Scientist: How does a small helical protein grip a surface crowded with arginines, where exposed backbone and a few nonpolar side chains lie among the charges? That is the problem at this site on a phosphinothricin acetyltransferase from Chloroflexota.

The target sequence is MRIDIVTQADVELYEAFQRLVPQLTDNNPPPSLDDLADLVRDAASTLMIARDADGKIVGALTLSVYRVPTGIRSIIEDVIVDNTARGQGIGEALMKRAIEIAREKGAQNISLTSNPMREAANRLYLRVGFKKRETNAYQMKL

The starting minibinder is MFTKEQLNDLTELVGQDKPEDAEIVKARLRAKGPEGAAQLLAFAEKQSEIVAARLRRILAEMNQ

Here is the predicted structure of the unmutated complex.
Amino acid sequence: MRIDIVTQADVELYEAFQRLVPQLTDNNPPPSLDDLADLVRDAASTLMIARDADGKIVGALTLSVYRVPTGIRSIIEDVIVDNTARGQGIGEALMKRAIEIAREKGAQNISLTSNPMREAANRLYLRVGFKKRETNAYQMKL
Amino acid sequence: MFTKEQLNDLTELVGQDKPEDAEIVKARLRAKGPEGAAQLLAFAEKQSEIVAARLRRILAEMNQ
Repeated sequence: MRIDIVTQADVELYEAFQRLVPQLTDNNPPPSLDDLADLVRDAASTLMIARDADGKIVGALTLSVYRVPTGIRSIIEDVIVDNTARGQGIGEALMKRAIEIAREKGAQNISLTSNPMREAANRLYLRVGFKKRETNAYQMKL
Repeated sequence: MFTKEQLNDLTELVGQDKPEDAEIVKARLRAKGPEGAAQLLAFAEKQSEIVAARLRRILAEMNQ
């Protein structure tokens, strides 16, 4: 298993996200090739993929590292592991790589949010060192 | 019977291969009984041989 930072959007990446995104959510369509190109060009965003021994893309993670007046922060979004690739430590490997990159970029912390019903994922986050925060999360649709 | 969301989460727990996660899986299986166990095993067998093998070990431990 190999973790790569994506530097260019191509058809292979596009096709992988058509397969992976439905496994994460029913609410958002998979990205277009242009959406992926915009993502990889975005200076604040790092898109990571996991490849199995055959070179197939079997996982992904997006890290955002950004500046605010009080410092450099980071957030993980859209962690996906192909259902057929479970049991191989891919989610943990993606998480650990993202933490390394955030640290290298000078982020003071790394955050994520997760559906409380996703017990396996939430247990993984605690295992890699995240702590549950007691705070309100507010969202407005635009 | 387990929902699809429960089946996915349980197979993910099995795949993490941790004793604490296995105890959660066992508790969920006890609550659903043998029909739930059969459902989860069939679901895991369609996805990942690694996960299915680990689940069979968990099921064997429950029968001891």

Colleague: The site spans a target loop around R86 and a helical stretch from E119 to R127. Every structure and effect we discuss is computed rather than measured. Swaps are always in the binder, and the residues they contact are the target's.

Scientist: The first variant has E to I at position 12, K to Q at 18 and I to N at 50. E12 lies against R86 and A120, K18 against R127, and I50 against G87 and Q88.

Colleague: It ranks lower than the start. I12 and Q18 keep those partners, but N50 only grazes the loop. Lost nonpolar contact there may matter, though the swaps can't be separated.

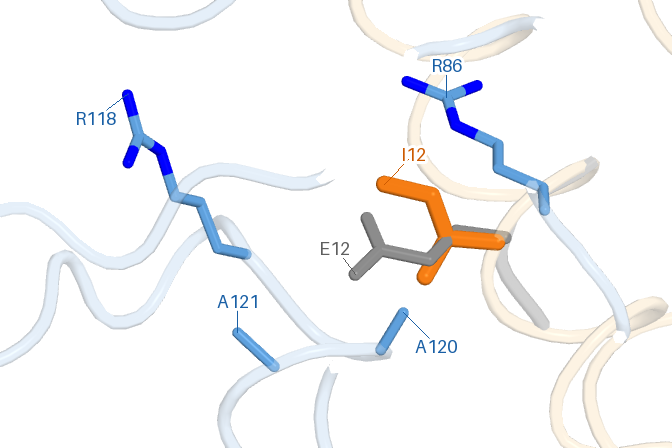
E to I at position 12 near target R86 and A120, with the old side chain gray, the new one orange and target residues blue. Throughout, dashed lines are the polar contacts of just the one model drawn; the text follows the consensus of the predictions, so the two can differ.

Scientist: What about K to Y at position 18 alone? The lysine puts its positive charge beside R127.

Colleague: That is predicted to be tolerated, with essentially no change. Y18 also rests on R127, so the like charges probably cost little. The start remains the current lead.

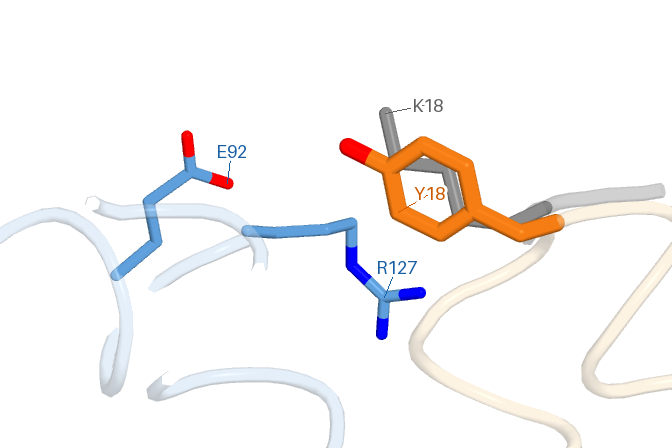
K to Y at position 18, with target E92 and R127.

Scientist: And V to D at position 51? In the fourth helix, V51 leans on R86.

Colleague: It is predicted to be severely damaging, and no reliable pose emerges. Aspartate might seem a natural partner for arginine, but this spot may need a nonpolar group against the arginine's hydrocarbon stem.

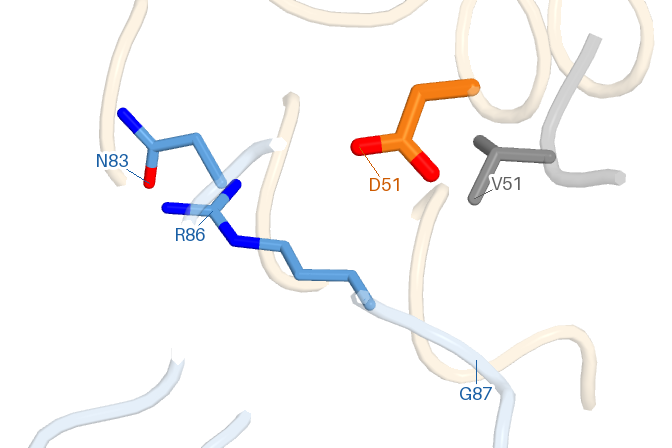
V to D at position 51, with target N83, R86 and G87.

Scientist: Take Q to R at position 16, in the first helix. Q16 touches A120 and hydrogen-bonds to its backbone.

Colleague: The variant ranks far lower, with no dependable bound structure. Repulsion from the target's nearby R123 and R127 is a plausible cause.

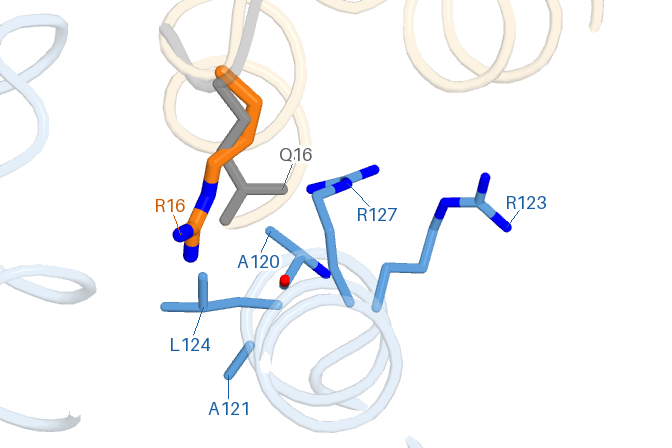
Q to R at position 16, with target A120, R123, L124 and R127.

Scientist: Suppose we combine E to P at position 12, K to R at 18 and D to A at 21. E12 touches R86 and A120, K18 touches R127, and D21 forms salt bridges with R123 and R127.

Colleague: Expect a much weaker binder, whose placement is uncertain. Proline could disrupt the first helix, and alanine cannot make those salt bridges. Either might be responsible.

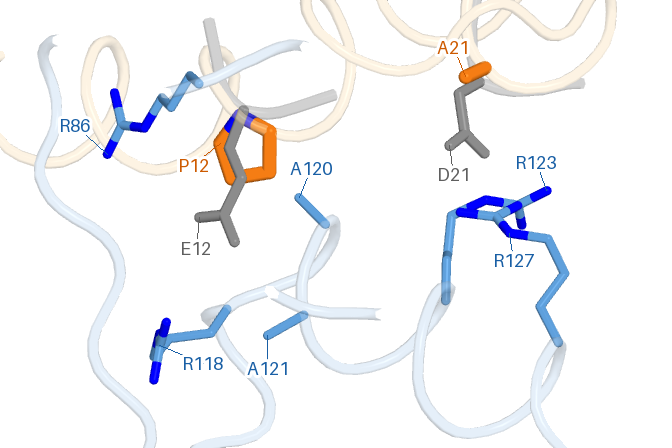
E to P at position 12 and D to A at 21, overlaid on the earlier design's pose, with target R86, A120, R123 and R127.

Scientist: How about D to V at position 9, R to K at 28 and Q to A at 47? D9 hydrogen-bonds to the backbone of E119 and A120, R28 pairs with E119, and Q47 hydrogen-bonds to R86.

Colleague: Together they are predicted to weaken binding sharply, leaving no trustworthy pose. Aspartate is well suited to capping the free backbone NH groups at the start of a target helix. Valine can't do that, though its share of the loss is unknown.

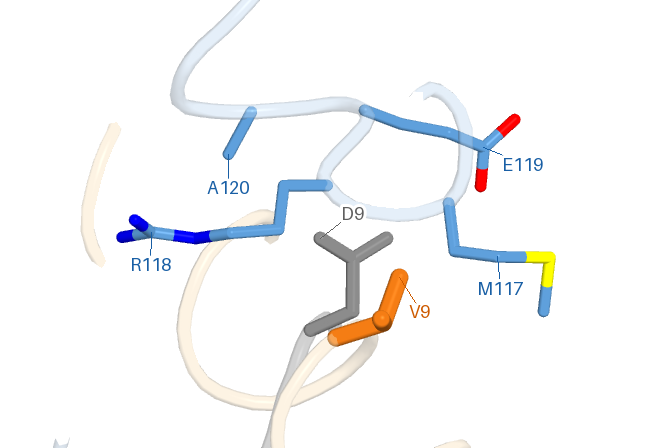
D to V at position 9, with target R118, E119 and A120.

Scientist: Consider L to M at position 13, E to D at 20 and D to Q at 21. L13 sits on A120, E20 on R123, and D21 pairs with R123 and R127.

Colleague: This ranks lower. M13 adds contact with E119 and D20 pairs with R123, but Q21 trades both salt bridges for a hydrogen bond to R127. Binder I24 also loses its contacts. Those losses may outweigh the gains.

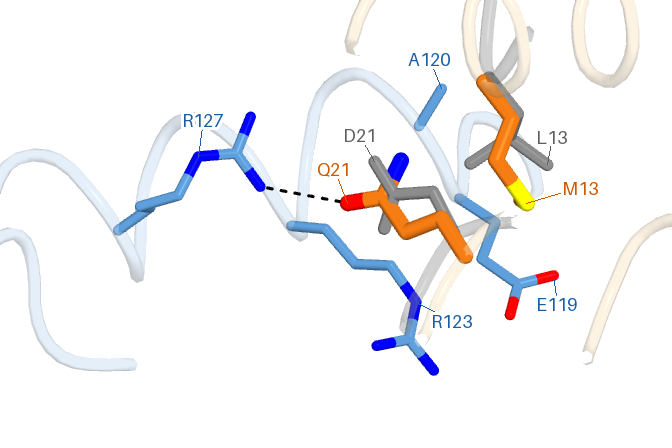
D to Q at position 21 and L to M at 13, with target E119, A120, R123 and R127.

Scientist: What does T to I at position 11 do? The threonine hydrogen-bonds to R86.

Colleague: It is predicted to weaken binding. I11 hardly reaches R86, and binder Q47 loses its bond to that arginine too. Isoleucine seems to give up a polar contact without enough packing in return.

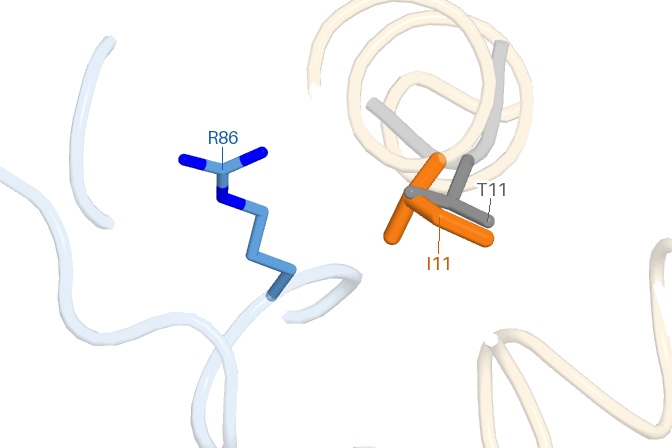
T to I at position 11, with target R86.

Scientist: And E to N at position 12, where the glutamate lies across R86 and A120?

Colleague: It ranks about level with the start, which stays the current lead. N12 leaves A120 but keeps touching R86 and hydrogen-bonds to it. A negative charge appears dispensable here.

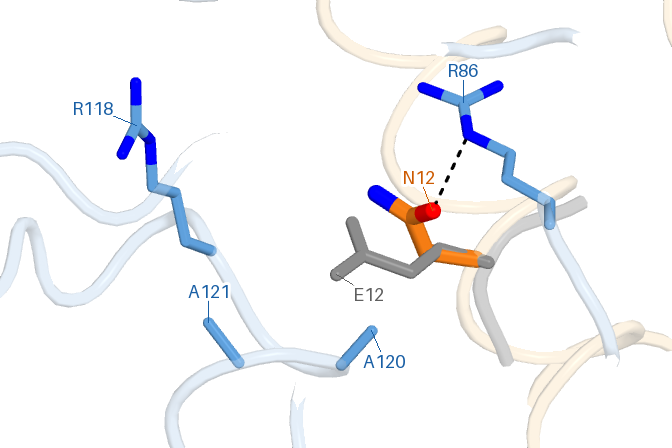
E to N at position 12, with target R86, R118 and A120.

Scientist: What of Q to V at position 16, replacing the glutamine that touches and hydrogen-bonds to A120?

Colleague: That is expected to be a weaker binder. V16 touches R127 instead. It is probably too short to cover A120, and its side chain can't hydrogen-bond.

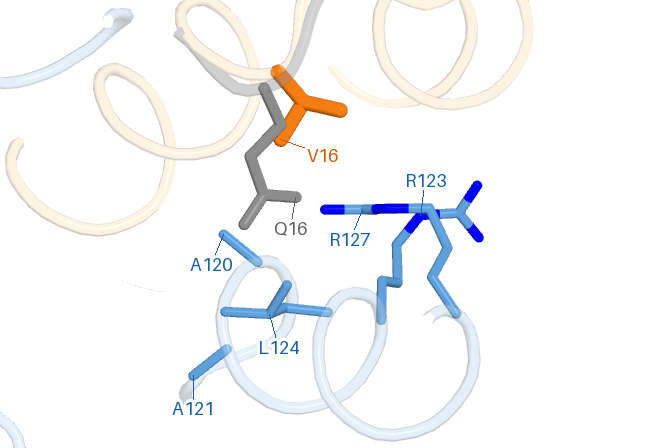
Q to V at position 16, with target A120, L124 and R127.

Scientist: Take T to S at position 3, Q to F at 16 and S to N at 48. T3 has no lasting contact, Q16 meets A120, and S48, in a loop, hydrogen-bonds to the R86 backbone.

Colleague: This ranks higher and becomes the current lead, with all three swaps. S3 stays clear of the target. F16 covers A120 and L124, while N48 touches T84 and hydrogen-bonds to the backbone of N83, T84 and R86. A ring suits that nonpolar patch and an amide suits exposed backbone, so either or both may help.

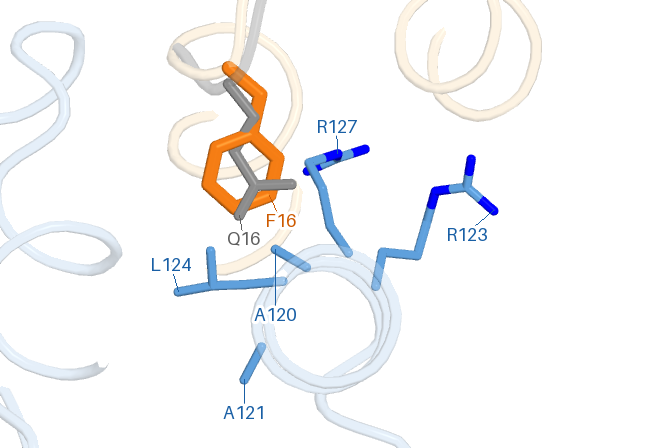
Q to F at position 16, with target A120, A121 and L124.

Scientist: On that lead, what about E to L at position 12, L to Y at 13 and N to G at 48? E12 touches R86 and A120, L13 touches A120, and N48 holds the loop backbone.

Colleague: The combination is predicted to be damaging. L12 adds contact with A121, and Y13 with E119 and R123, but G48 has no stable partner. The extra packing may not repay the lost hydrogen bonds.

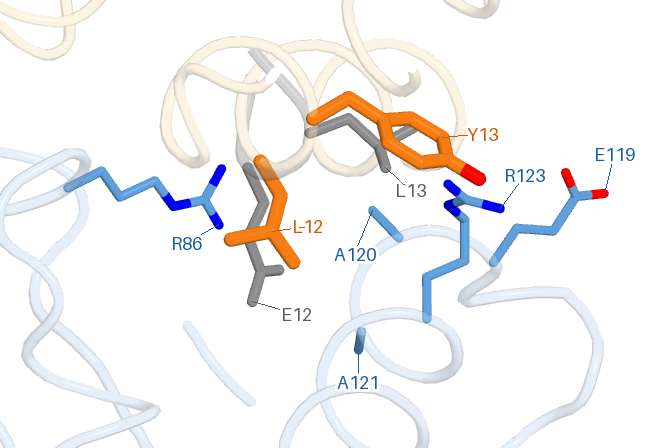
E to L at position 12 and L to Y at 13, with target R86, E119, A120, A121 and R123.

Scientist: And I to F at position 24? In the second helix, I24 rests against E119 and R123.

Colleague: It is predicted to strengthen binding and joins the current lead. F24 keeps the same partners, perhaps covering their long side chains better with its flat ring. Binder E20 gains a salt bridge to R127, while binder R28 loses its bridge to E119.

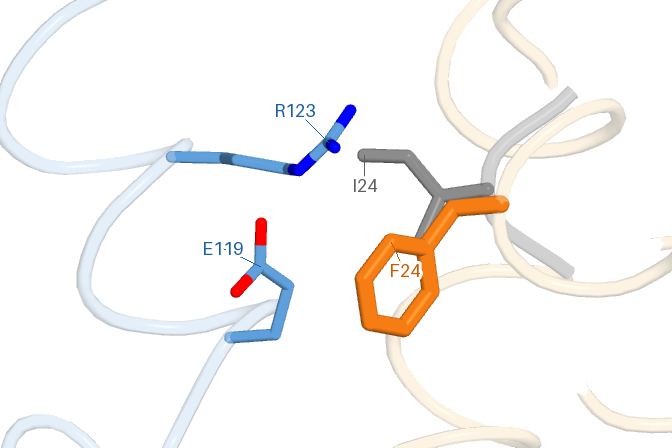
I to F at position 24, with target E119 and R123.

Scientist: Suppose we have T to Q at position 11, N to Q at 48 and R to Y at 54. T11 hydrogen-bonds to R86, N48 to the loop backbone, and R54 to the backbone of G87.

Colleague: That ranks far lower, without a credible pose. All three swaps alter hydrogen bonders facing the same target loop, so I suspect that grip fails, but no single swap can be blamed.

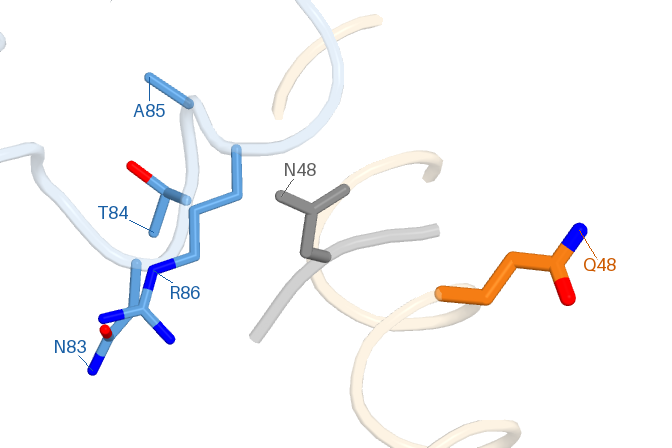
N to Q at position 48, overlaid on the earlier design's pose, with target N83, T84, A85 and R86.

Scientist: What about T to Y at position 11, replacing the threonine that hydrogen-bonds to R86?

Colleague: It is predicted to be advantageous and carries into the current lead. Y11 lies against N83 and R86 and hydrogen-bonds to the N83 backbone. Binder N8 also shifts its bond from R86 to N83. Tyrosine likely succeeds by offering reach, a broad face and a hydroxyl, which isoleucine lacks.

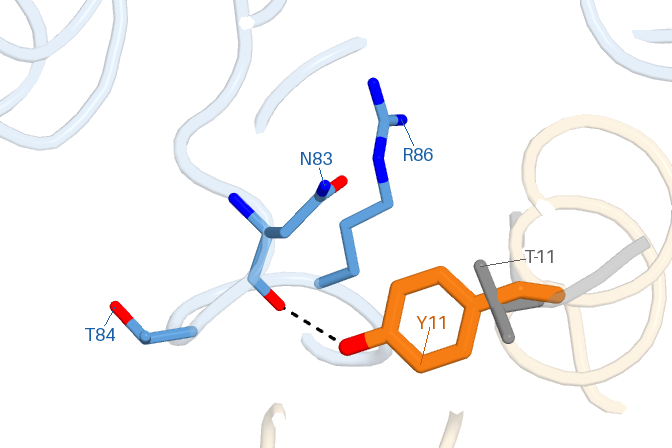
T to Y at position 11, with target N83, T84 and R86.

Scientist: And E to S at position 20, where the glutamate now pairs with R127?

Colleague: A weaker binder is expected. S20 merely brushes R123. Short and neutral, it cannot make the salt bridge, which probably explains the drop.

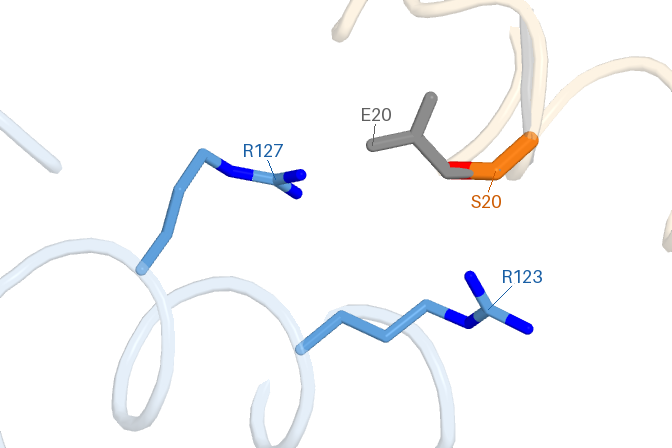
E to S at position 20, with target R123 and R127.

Scientist: Consider Y to L at position 11, N to S at 48 and V to A at 51. Y11 touches N83 and R86, N48 bonds along the loop backbone, and V51 leans on R86.

Colleague: The variant ranks far lower. L11 scarcely meets R86, and A51 has no consistent contact. S48 still touches T84 but bonds only to the R86 backbone. The hold on the loop apparently thins in three places at once.

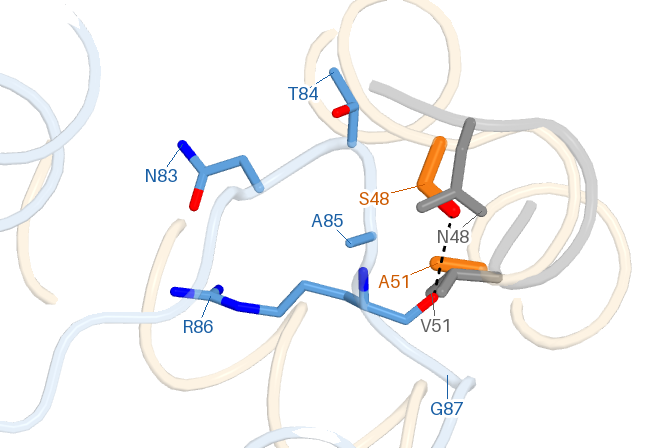
N to S at position 48 and V to A at 51, with target N83, T84, R86 and G87.

Scientist: Which design is best overall?

Colleague: The current lead, carrying S3, Y11, F16, F24 and N48. It ranks far higher than the start, and its interface is predicted with confidence.

Its sequence is MFSKEQLNDLYELVGFDKPEDAEFVKARLRAKGPEGAAQLLAFAEKQNEIVAARLRRILAEMNQ

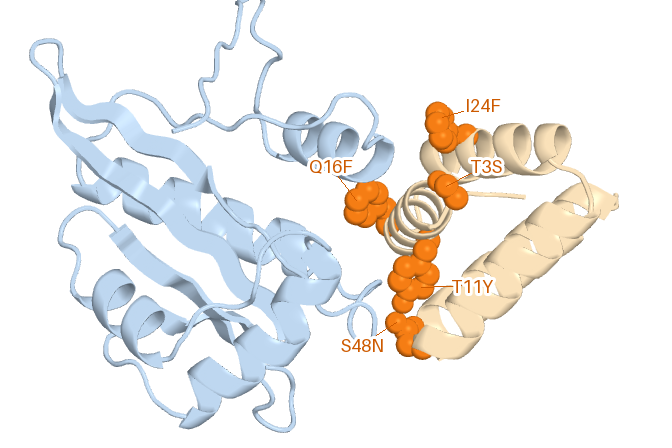
The whole final complex, with the target pale blue, the binder pale orange and side chains that differ from the start as orange spheres.

Scientist: So what does this target want from a binder?

Colleague: At the target's R86 loop, the predictions favor a tyrosine at binder position 11 that both packs and hydrogen-bonds, and a nonpolar valine at 51. Along the target helix, they favor an aromatic ring at 24 against E119 and R123, and an acid at 20 reaching R127.

Support comes only from combined swaps for F16 on A120 and L124, N48 and R54 on the loop backbone, D9 at the helix start, and D21 between R123 and R127. Position 12 tolerates asparagine and 18 tolerates tyrosine. The predictions argue against aspartate at 51, arginine or valine at 16, isoleucine at 11, serine at 20, and stripping several contacts from the target loop at once.